The target is D,D-heptose 1,7-bisphosphate phosphatase from unclassified Candidatus Micrarchaeota, or possibly one domain of it: MKKKAVFLDRDGVINEYNEGYVKNVGEFRFIEGALEGMKVLHDAGFLLFIISNQAGVAKGRVRHEDLEGIGRHMEVELGKKGVEIKKTYYCTHSREENCNCRKPKTRFLLEAAEEFGISLQDSWVVGDNTSDIKMGKDAGCKTVLVKTGLGGRDGNFNVNADFVCEDLLEAAGRIVERSAD

The starting binder is an antibody Fv with heavy and light variable domains: VH: DVQLQESGPSLVKPSQTLSLTCSVTGDSVLNHTLSWIRKFPGNRLEYMGYVLDDGKINYNPSLKSRISITRDTSKNQYYLDLNSVTTEDTATYYCANTLRGYWGQGTLVTVSA VL: DIVLTQSPATLSVTPGNSVSLSCRASQSVGLMLHWYQQKSHESPRLLIKFGAVRVSGIPSRFSGSGSGTDFTLSINSVETEDFGMYFCQQFNNSPRTFGGGTKLEIK

Structure prediction before any mutation:
């Protein structure tokens, strides 16, 4: 039996983001409603994944150990609500490295689907960046653009999400409504 | 800014069909889940049904034999039909996107002979 | 149908005091519960979404807590504009249902 998932961008969806780098736990702040949104999705039976481009690591602006610290912090806070992130995928390459994993490339989605038995057509991508929406569409997922963070204003790709929502909490409500056949 | 407004008759005779329109401005109906909700005298609220952004409809089972919710995407409107009304259908009727907290101002419909 | 039981039915309070309004669901609704305020001759106003998240523009004296079957709306230091009806509403199960309401009135 194939599972359903929500693939979340981190910056601008889960945590506050202003085009700079979130360098460590001290700079990390949850967006209001984000934890509640993740709990709504988790309780509705979605596996939760994070897929995030973290080019700041390649550029020397973010240390690997601090990126891992942010991940542990998120797991602790979500664990208090009984919520699990199944796996986090970071692309730590710069754009110039032309890697095989930087969004909008779909490698991490396909890896998660294979490893965890996920039906991508029953799964969602939530992002604040047009690269997230393109990744989701190319992989056959449904897509939500949130107005937090960049709000799709990056302009990198000409794509339309299935939903445009104010934040992750609204996105969670819409996803659950649409999935309650 | 999204705005919802109900329109239709304020008086309907028993056994007739109550028909209401919800007009949406500031966004497309395709971007919303739209609900019909009524408030009876005595402050009891009833969720009548809703239509999802993709057109899928959910009706309150207590009304399922009498209710129809439809939409016209070209007019950016939703419609409520309630057949075979009785005086117990007297209420203020609202259209709303309850997830986002948008409500019309409501329209009182009185069912009387 | 999920029955939402609100208590008390009427709550009399002197402005400046704090109150708690209860909403109890007949079965778990998770976090899928909203709180509304409705004043006379007005449309319902969404106060708290998903049990605890205050809507933008709602005063910080309003807060929500709870999950599953037991939910609380708290109003710290009630102001005169807060008097009116308060409803909880679940959207976990079809049909979506409202509680019977709590009337908040001046003591």
């Amino acid at each position: 039996m194939k599972k359903k998932a929500v693939f979340l961008d981190r910056d601008g969806v889960i945590n506050e983001y202003n085009e700079g780098y979130v360098k460590n736990v001290g700079e990390f702040r949850f967006i209001e409603g984000a934890l509640e949104g993740m709990k709504v999705l988790h309780d509705a039976g979605f596996l939760l994944f994070i897929i995030s481009n973290q080019a700041g690591v390649a550029k020397g602006r973010v240390r690997h150990e601090d990126l891992e610290g942010i991940g542990r912090h998120m797991e602790v806070e979500l664990g208090k609500k009984g919520v699990e992130i199944k796996k986090t995928y970071y692309c730590t390459h710069s754009r110039e490295e032309n890697c095989n994993c930087r969004k909008p490339k779909t490698r991490f989605l396909l890896e998660a689907a294979e490893e965890f038995g996920i039906s991508l057509q029953d799964s969602w991508v939530v992002g604040d960046n047009t690269s997230d929406i393109k990744m989701g569409k190319d992989a056959g997922c449904k897509t939500v653009l949130v107005k937090t963070g960049l709000g799709g204003r990056d302009g990198n790709f000409n794509v339309n999400a299935d939903f445009v929502c104010e934040d992750l909490l609204e996105a969670a409500g819409r996803i659950v409504e649409r999935s309650a056949d | 800014d999204v705005q919802l407004q109900e329109s239709g008759p304020s008086l309907v005779k028993p056994s007739q069909t109550l028909s209401l329109t919800c007009s949406v401005t500031g966004d497309s109906v395709l971007n919303h889940t739209l609900s019909w909700i009524r408030k009876f005298p005595g402050n009891r609220l009833e969720y009548m049904g809703y239509v999802l952004d993709d057109g899928k409809i959910n009706y309150n089972p207590s009304l399922k034999s009498r209710i129809s919710i439809t939409r016209d995407t070209s007019k950016n409107q939703y419609y409520l039909d309630l057949n075979s009304v009785t005086t117990e259908d007297t209420a203020t009727y609202y259209c709303a996107n309850t997830l986002r907290g948008y409500w019309g101002q409501g329209t009182l419909v009185t069912v009387s002979a | 149908d999920i029955v939402l039981t609100q208590s008390p039915a009427t709550l009399s309070v002197t402005p400046g005091n704090s109150v708690s309004l209860s909403c109890r669901a007949s079965q778990s609704v998770g976090l899928m519960l909203h709180w509304y305020q409705q004043k006379s001759h007005e449309s319902p106003r969404l106060l708290i979404k998903f049990g605890a998240v205050r809507v933008s523009g709602i005063p910080s004296r309003f807060s929500g807590s709870g999950s599953g079957t037991d939910f609380t709306l708290s109003i710290n230091s009630v102001e005169t504009e807060d008097f009116g009806m308060y409803f909880c509403q679940q959207f976990n199960n079809s049909p979506r249902t409202f509680g019977g309401g709590t009337k908040l009135e001046i003591k």

The site spans a helix bearing Glu36, Lys39 and Val40, a second helix running through Leu169 to Arg178, and a neighboring strand with Phe163 and Val164. Binder residues carry the prefix H: (heavy) or L: (light), target residues have no prefix, and numbering is sequential along each chain. All structures and outcomes here are computed predictions, untested by experiment. Each trial is compared with the parent, the best design up to that point.

## Trial 1: H:p.Asp54Leu

H:Asp54, in CDR-H2, lies against Arg178 and forms a salt bridge with it. H:p.Asp54Leu is a large predicted loss for binding and is dropped. The variant cannot be placed reliably on the target. Leucine has a similar shape but no charge, which suggests that Arg178 needs an acidic partner.

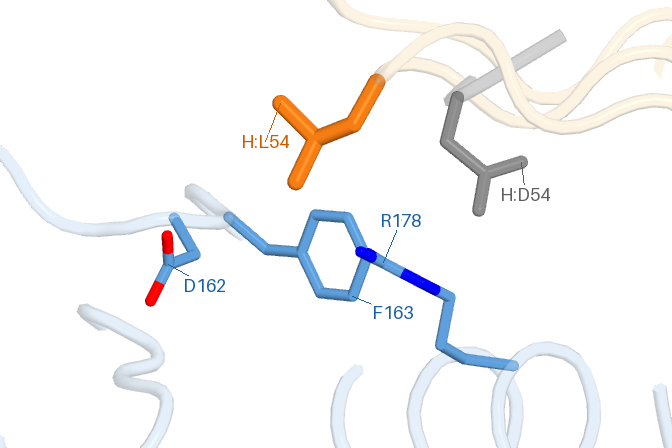
H:p.Asp54Leu beside Asp162, Phe163 and Arg178, with the old side chain in gray, the new one in orange and target residues in blue. Here and below, any dashes link polar atoms that lie close in one sampled model; the text counts only contacts that most of the models share.

## Trial 2: L:p.Val53Ile

L:Val53, in CDR-L2, rests on Gly33, Glu36 and Leu169. This mutation is predicted to weaken the interaction sharply, so the parent stays. No dependable binding arrangement emerges. Isoleucine adds only one carbon, so the space where the helices meet may already be full.

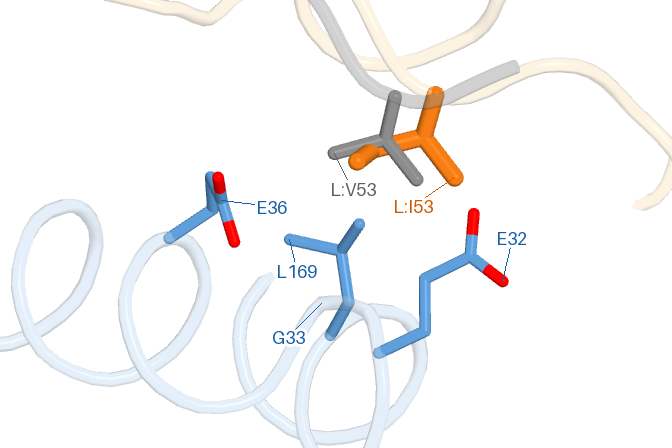
L:p.Val53Ile with Glu32, Gly33, Glu36 and Leu169.

## Trial 3: L:p.Gly30Asn

L:Gly30, in CDR-L1, has no lasting contact with the target. For the L:p.Gly30Asn variant, the predicted affinity improves, and it becomes the parent. The new asparagine lies against Asp43. A small polar side chain plausibly suits this acidic edge of the site, adding contact where glycine offers none.

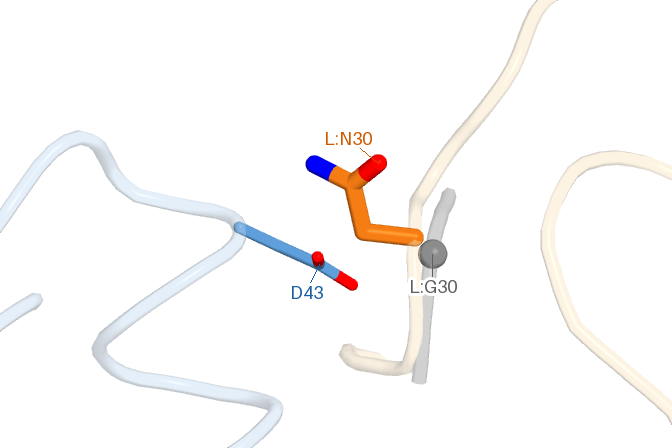
L:p.Gly30Asn next to Asp43.

## Trial 4: H:p.Thr33Leu

H:Thr33, in CDR-H1, contacts Glu177 and hydrogen-bonds to it. When H:p.Thr33Leu is modeled, the complex is strongly destabilized, and the mutation is discarded. The variant's position on the target is uncertain. Leucine probably deprives the carboxylate of a hydroxyl partner while crowding it with nonpolar bulk.

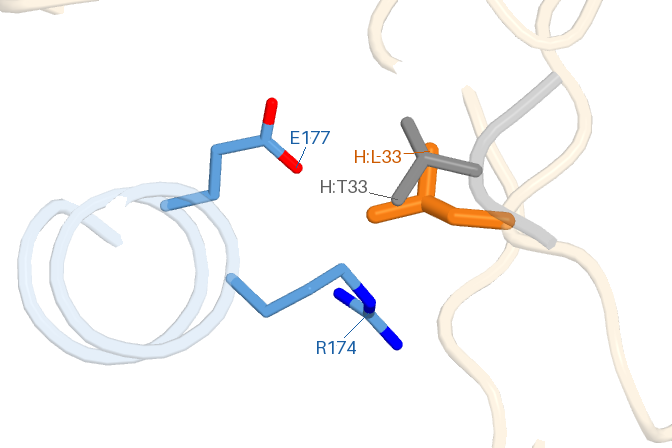
H:p.Thr33Leu with Arg174 and Glu177.

## Trial 5: H:p.Arg100Pro

H:Arg100, in CDR-H3, lies along Glu170 in a salt bridge and hydrogen-bonds to the Val164 backbone, though it also sits near the like-charged Arg174. Once proline is introduced, the predicted interaction weakens greatly, and the parent is retained. No reliable complex results. Losing the polar bonds likely outweighs any relief from repulsion, and proline may also distort the loop.

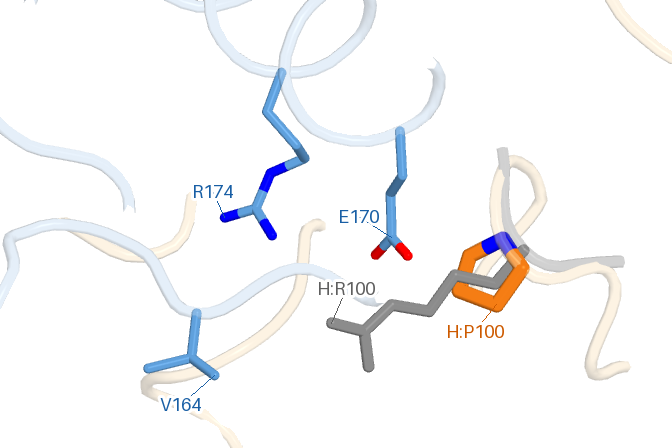
H:p.Arg100Pro with Val164, Glu170 and Arg174.

## Trial 6: H:p.Leu99Val

H:Leu99, also in CDR-H3, sits against Gly173 and Arg174. H:p.Leu99Val is a major loss for predicted binding and is not kept. The variant finds no well-defined placement. Having no side chain, Gly173 leaves a shallow space on the helix that leucine can reach and the shorter valine probably cannot.

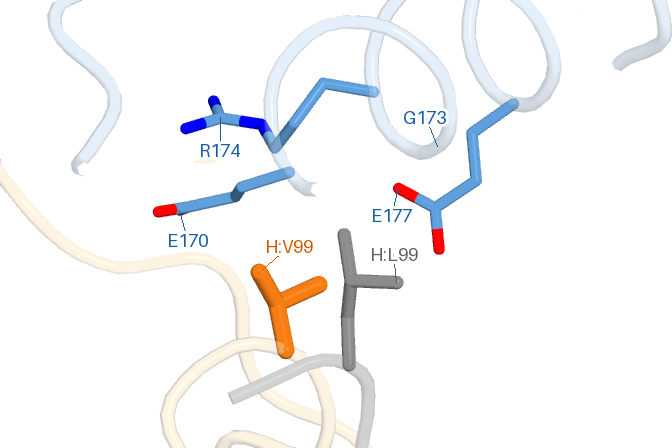
H:p.Leu99Val laid onto the parent's pose, with Glu170, Gly173, Arg174 and Glu177.

## Trial 7: H:p.His32Gln

H:His32, in CDR-H1, makes no persistent contact with the target. The mutation strengthens the modeled interaction and joins L:p.Gly30Asn in the parent. Glutamine makes no persistent contact either, so contacts do not explain the gain. An indirect effect on the flanking H:Asn31 and H:Thr33, which both engage the target, is possible.

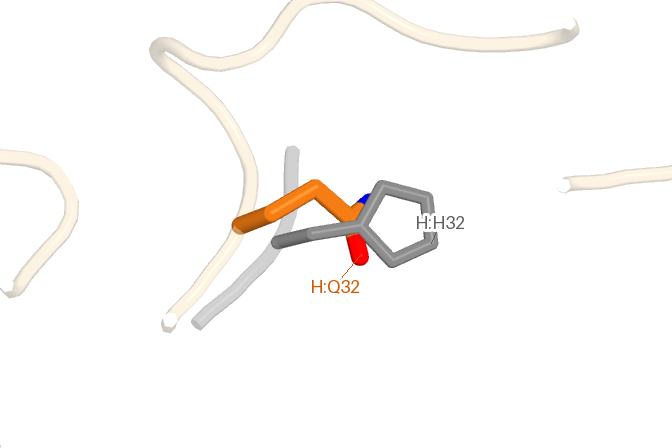
H:p.His32Gln, with no target residue close enough to be drawn.

## Trial 8: H:p.Ser28Leu

H:Ser28 lies earlier in CDR-H1 and does not consistently touch the target. For the H:p.Ser28Leu variant, the computed affinity holds about steady, and the parent is unchanged. Leucine also stays clear of the target, so the added hydrophobic surface apparently has nothing to cover.

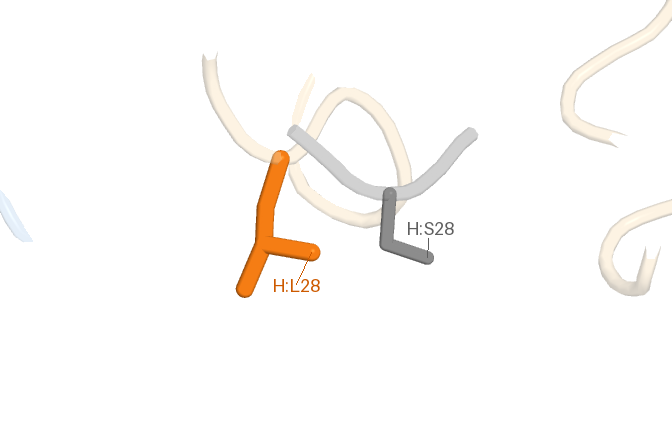
H:p.Ser28Leu, with no target residue near enough to show.

## Trial 9: L:p.Ala52Thr

L:Ala52, in CDR-L2, has no regular target contact. When L:p.Ala52Thr is modeled, the complex is stabilized, and the mutation is carried forward. Threonine just grazes Glu36. A small hydroxyl-bearing residue is a reasonable neighbor for glutamate, but so light a contact may explain only part of the gain.

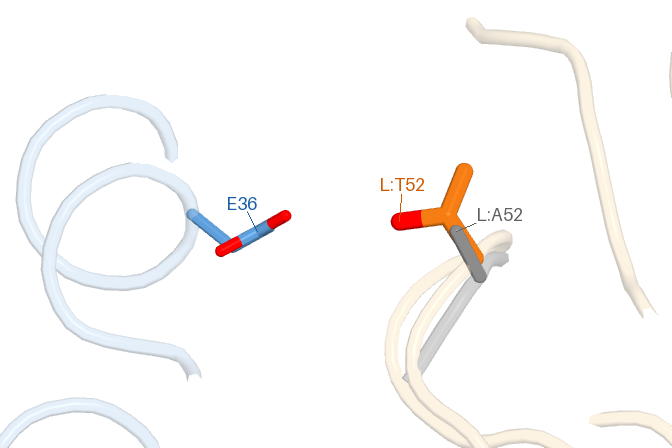
L:p.Ala52Thr beside Glu36.

## Trial 10: H:p.Asn31Leu

H:Asn31, in CDR-H1, hydrogen-bonds through its backbone to Arg174. Once leucine is introduced, the computed interaction weakens severely, and the parent stands. H:Leu31 loses steady contact, H:Gln32 now touches and hydrogen-bonds to Arg174, and H:Asp53 comes away from Phe163. Because the lost bond belongs to the backbone, the side chain probably matters by keeping the loop in position.

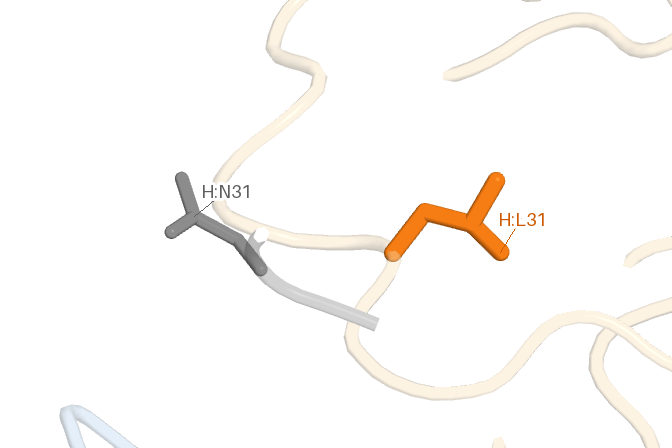
H:p.Asn31Leu with the parent laid onto the variant's pose and no target residue close enough to draw.

## Trial 11: H:p.Asp53Ile

H:Asp53, in CDR-H2, rests on Phe163 and forms salt bridges with Arg174 and Arg178. H:p.Asp53Ile is a large loss for modeled binding and is set aside. The variant has no trustworthy placement. Isoleucine might suit the phenyl ring, but it likely leaves the arginines without a shared countercharge.

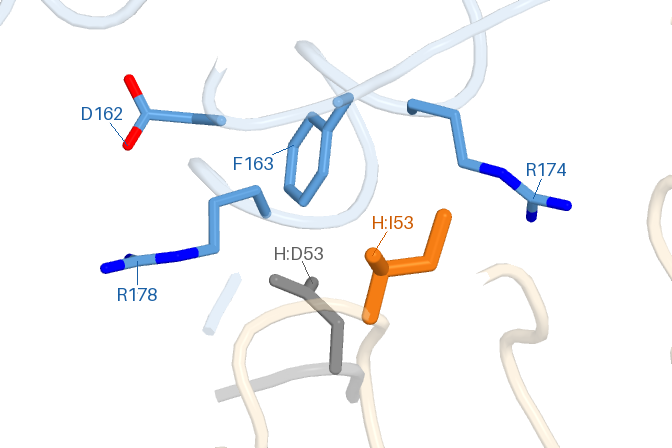
H:p.Asp53Ile with Asp162, Phe163, Arg174 and Arg178.

## Trial 12: L:p.Asn30Gly

L:Asn30 contacts Asp43, and this mutation restores the starting glycine. For this variant, the predicted affinity declines, so asparagine stays. Glycine again makes no lasting contact. The result mirrors trial 3 and suggests that the asparagine still contributes alongside H:Gln32 and L:Thr52.

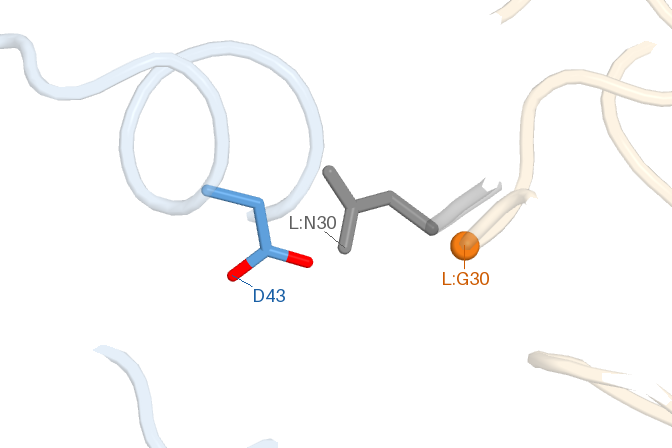
L:p.Asn30Gly next to Asp43.

## Trial 13: H:p.Asp53Thr

H:Asp53, which pairs with Arg174 and Arg178 beside Phe163, is now replaced by a neutral polar residue. When H:p.Asp53Thr is modeled, the complex is greatly destabilized, and aspartate is retained. Threonine only brushes Asp162, Phe163 and Arg174. Elsewhere, H:Thr33 loses its hydrogen bond and contact with Glu177, L:Met32 leaves Val40, and H:Lys56 comes near the like-charged Arg178. With the isoleucine result, this points to a need for negative charge, although both replacements are also beta-branched and may fit poorly.

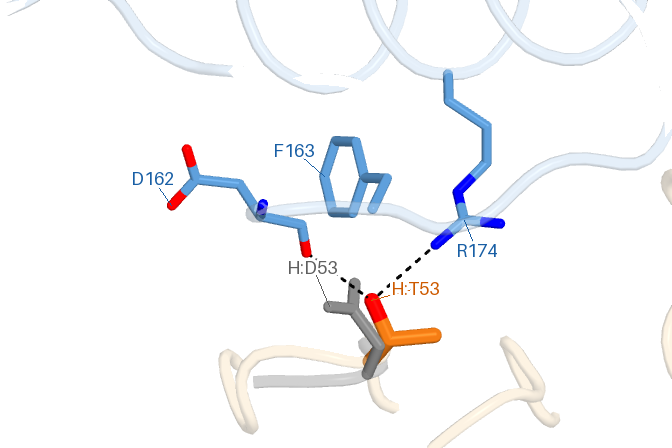
H:p.Asp53Thr with the parent laid onto the variant's pose, showing Asp162, Phe163 and Arg174.

## Trial 14: L:p.Phe50Leu

L:Phe50, in CDR-L2, spans both helices, touching Val40, Leu169 and Gly173. Once leucine is introduced, the predicted interaction weakens drastically, and the parent is kept. The variant settles into no convincing arrangement. Leucine is still hydrophobic, but it probably cannot cover this patch as the broad, flat ring does.

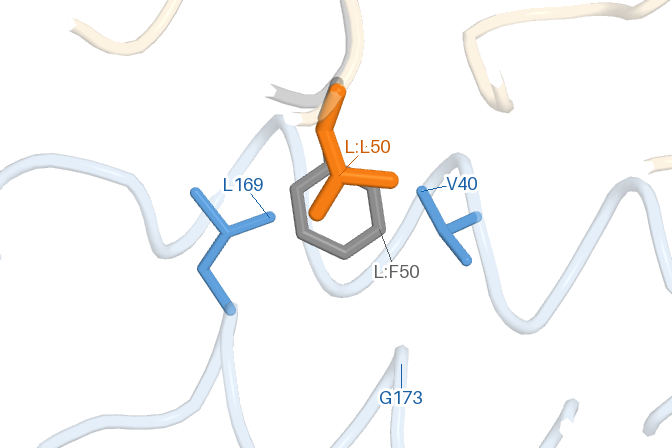
L:p.Phe50Leu with Val40, Leu169 and Gly173.

## Trial 15: L:p.Arg96Ile

L:Arg96, in CDR-L3, forms a salt bridge with Glu177. L:p.Arg96Ile is a heavy loss for predicted binding and is not adopted. Isoleucine makes no sustained target contact, presumably lacking both the reach and the charge to engage the glutamate. As in trial 4, a nonpolar residue is a poor substitute for a polar partner of Glu177.

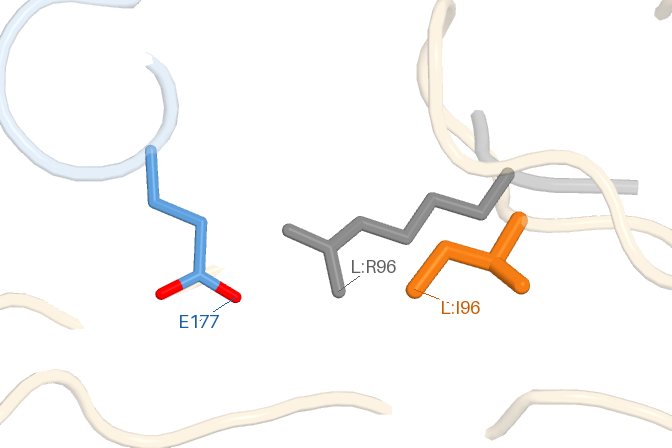
L:p.Arg96Ile with Glu177.

## Trial 16: L:p.Leu31Trp

L:Leu31, in CDR-L1, nestles against Glu36, Lys39 and Val40. This mutation greatly weakens the modeled interaction, and the parent remains. Tryptophan keeps Lys39 and reaches Asp43 but gives up Glu36 and Val40, while L:Asn30 loses its contact with Asp43. The indole appears too large for the leucine's place and may displace its neighbor.

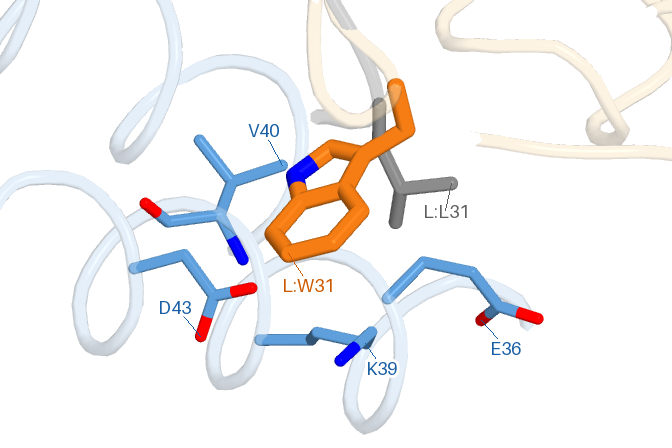
L:p.Leu31Trp with Glu36, Lys39, Val40 and Asp43.

## Resulting design

The best design carries H:p.His32Gln/L:p.Gly30Asn/L:p.Ala52Thr: VH: DVQLQESGPSLVKPSQTLSLTCSVTGDSVLNQTLSWIRKFPGNRLEYMGYVLDDGKINYNPSLKSRISITRDTSKNQYYLDLNSVTTEDTATYYCANTLRGYWGQGTLVTVSA VL: DIVLTQSPATLSVTPGNSVSLSCRASQSVNLMLHWYQQKSHESPRLLIKFGTVRVSGIPSRFSGSGSGTDFTLSINSVETEDFGMYFCQQFNNSPRTFGGGTKLEIK

Its predicted binding is far better than that of the starting Fv, and its interface is modeled with confidence. It preserves the original salt bridges and adds the contact between L:Asn30 and Asp43. H:Lys56 also forms a salt bridge with Asp181, which cannot be credited to a particular mutation.

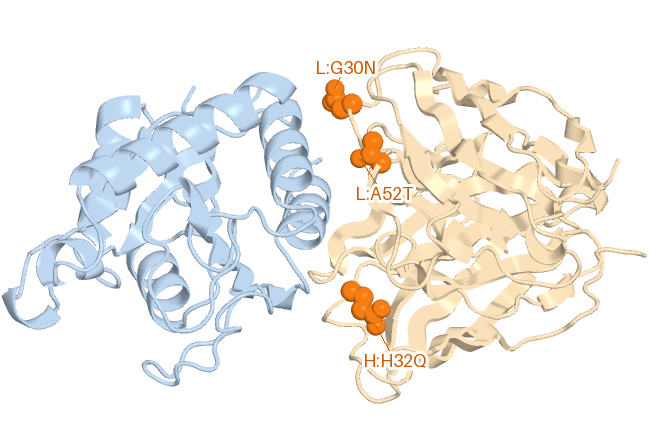
The whole final complex, with the target in pale blue, the binder in pale orange and side chains that differ from the start as orange spheres.

## What the target wants

The predictions favor complementary charges along the second helix. Arg174 and Arg178 are best met by H:Asp53 and H:Asp54, Glu170 by H:Arg100, and Glu177 by L:Arg96 together with the hydroxyl of H:Thr33. H:Asn31 is preferred to leucine, probably because it positions the backbone facing Arg174.

They also favor closely fitted hydrophobic side chains: an aromatic ring at L:50 across Val40, Leu169 and Gly173, leucine at H:99 over Gly173, valine at L:53 beside Leu169, and leucine at L:31 against Val40. The predicted gains come from modest polar residues at positions that initially make no steady contact, namely L:Asn30, L:Thr52 and H:Gln32.

The changes to avoid, on these predictions, are removing a paired charge, placing nonpolar groups against the charged residues of the second helix, and enlarging or shrinking the fitted hydrophobic residues, even by a single carbon.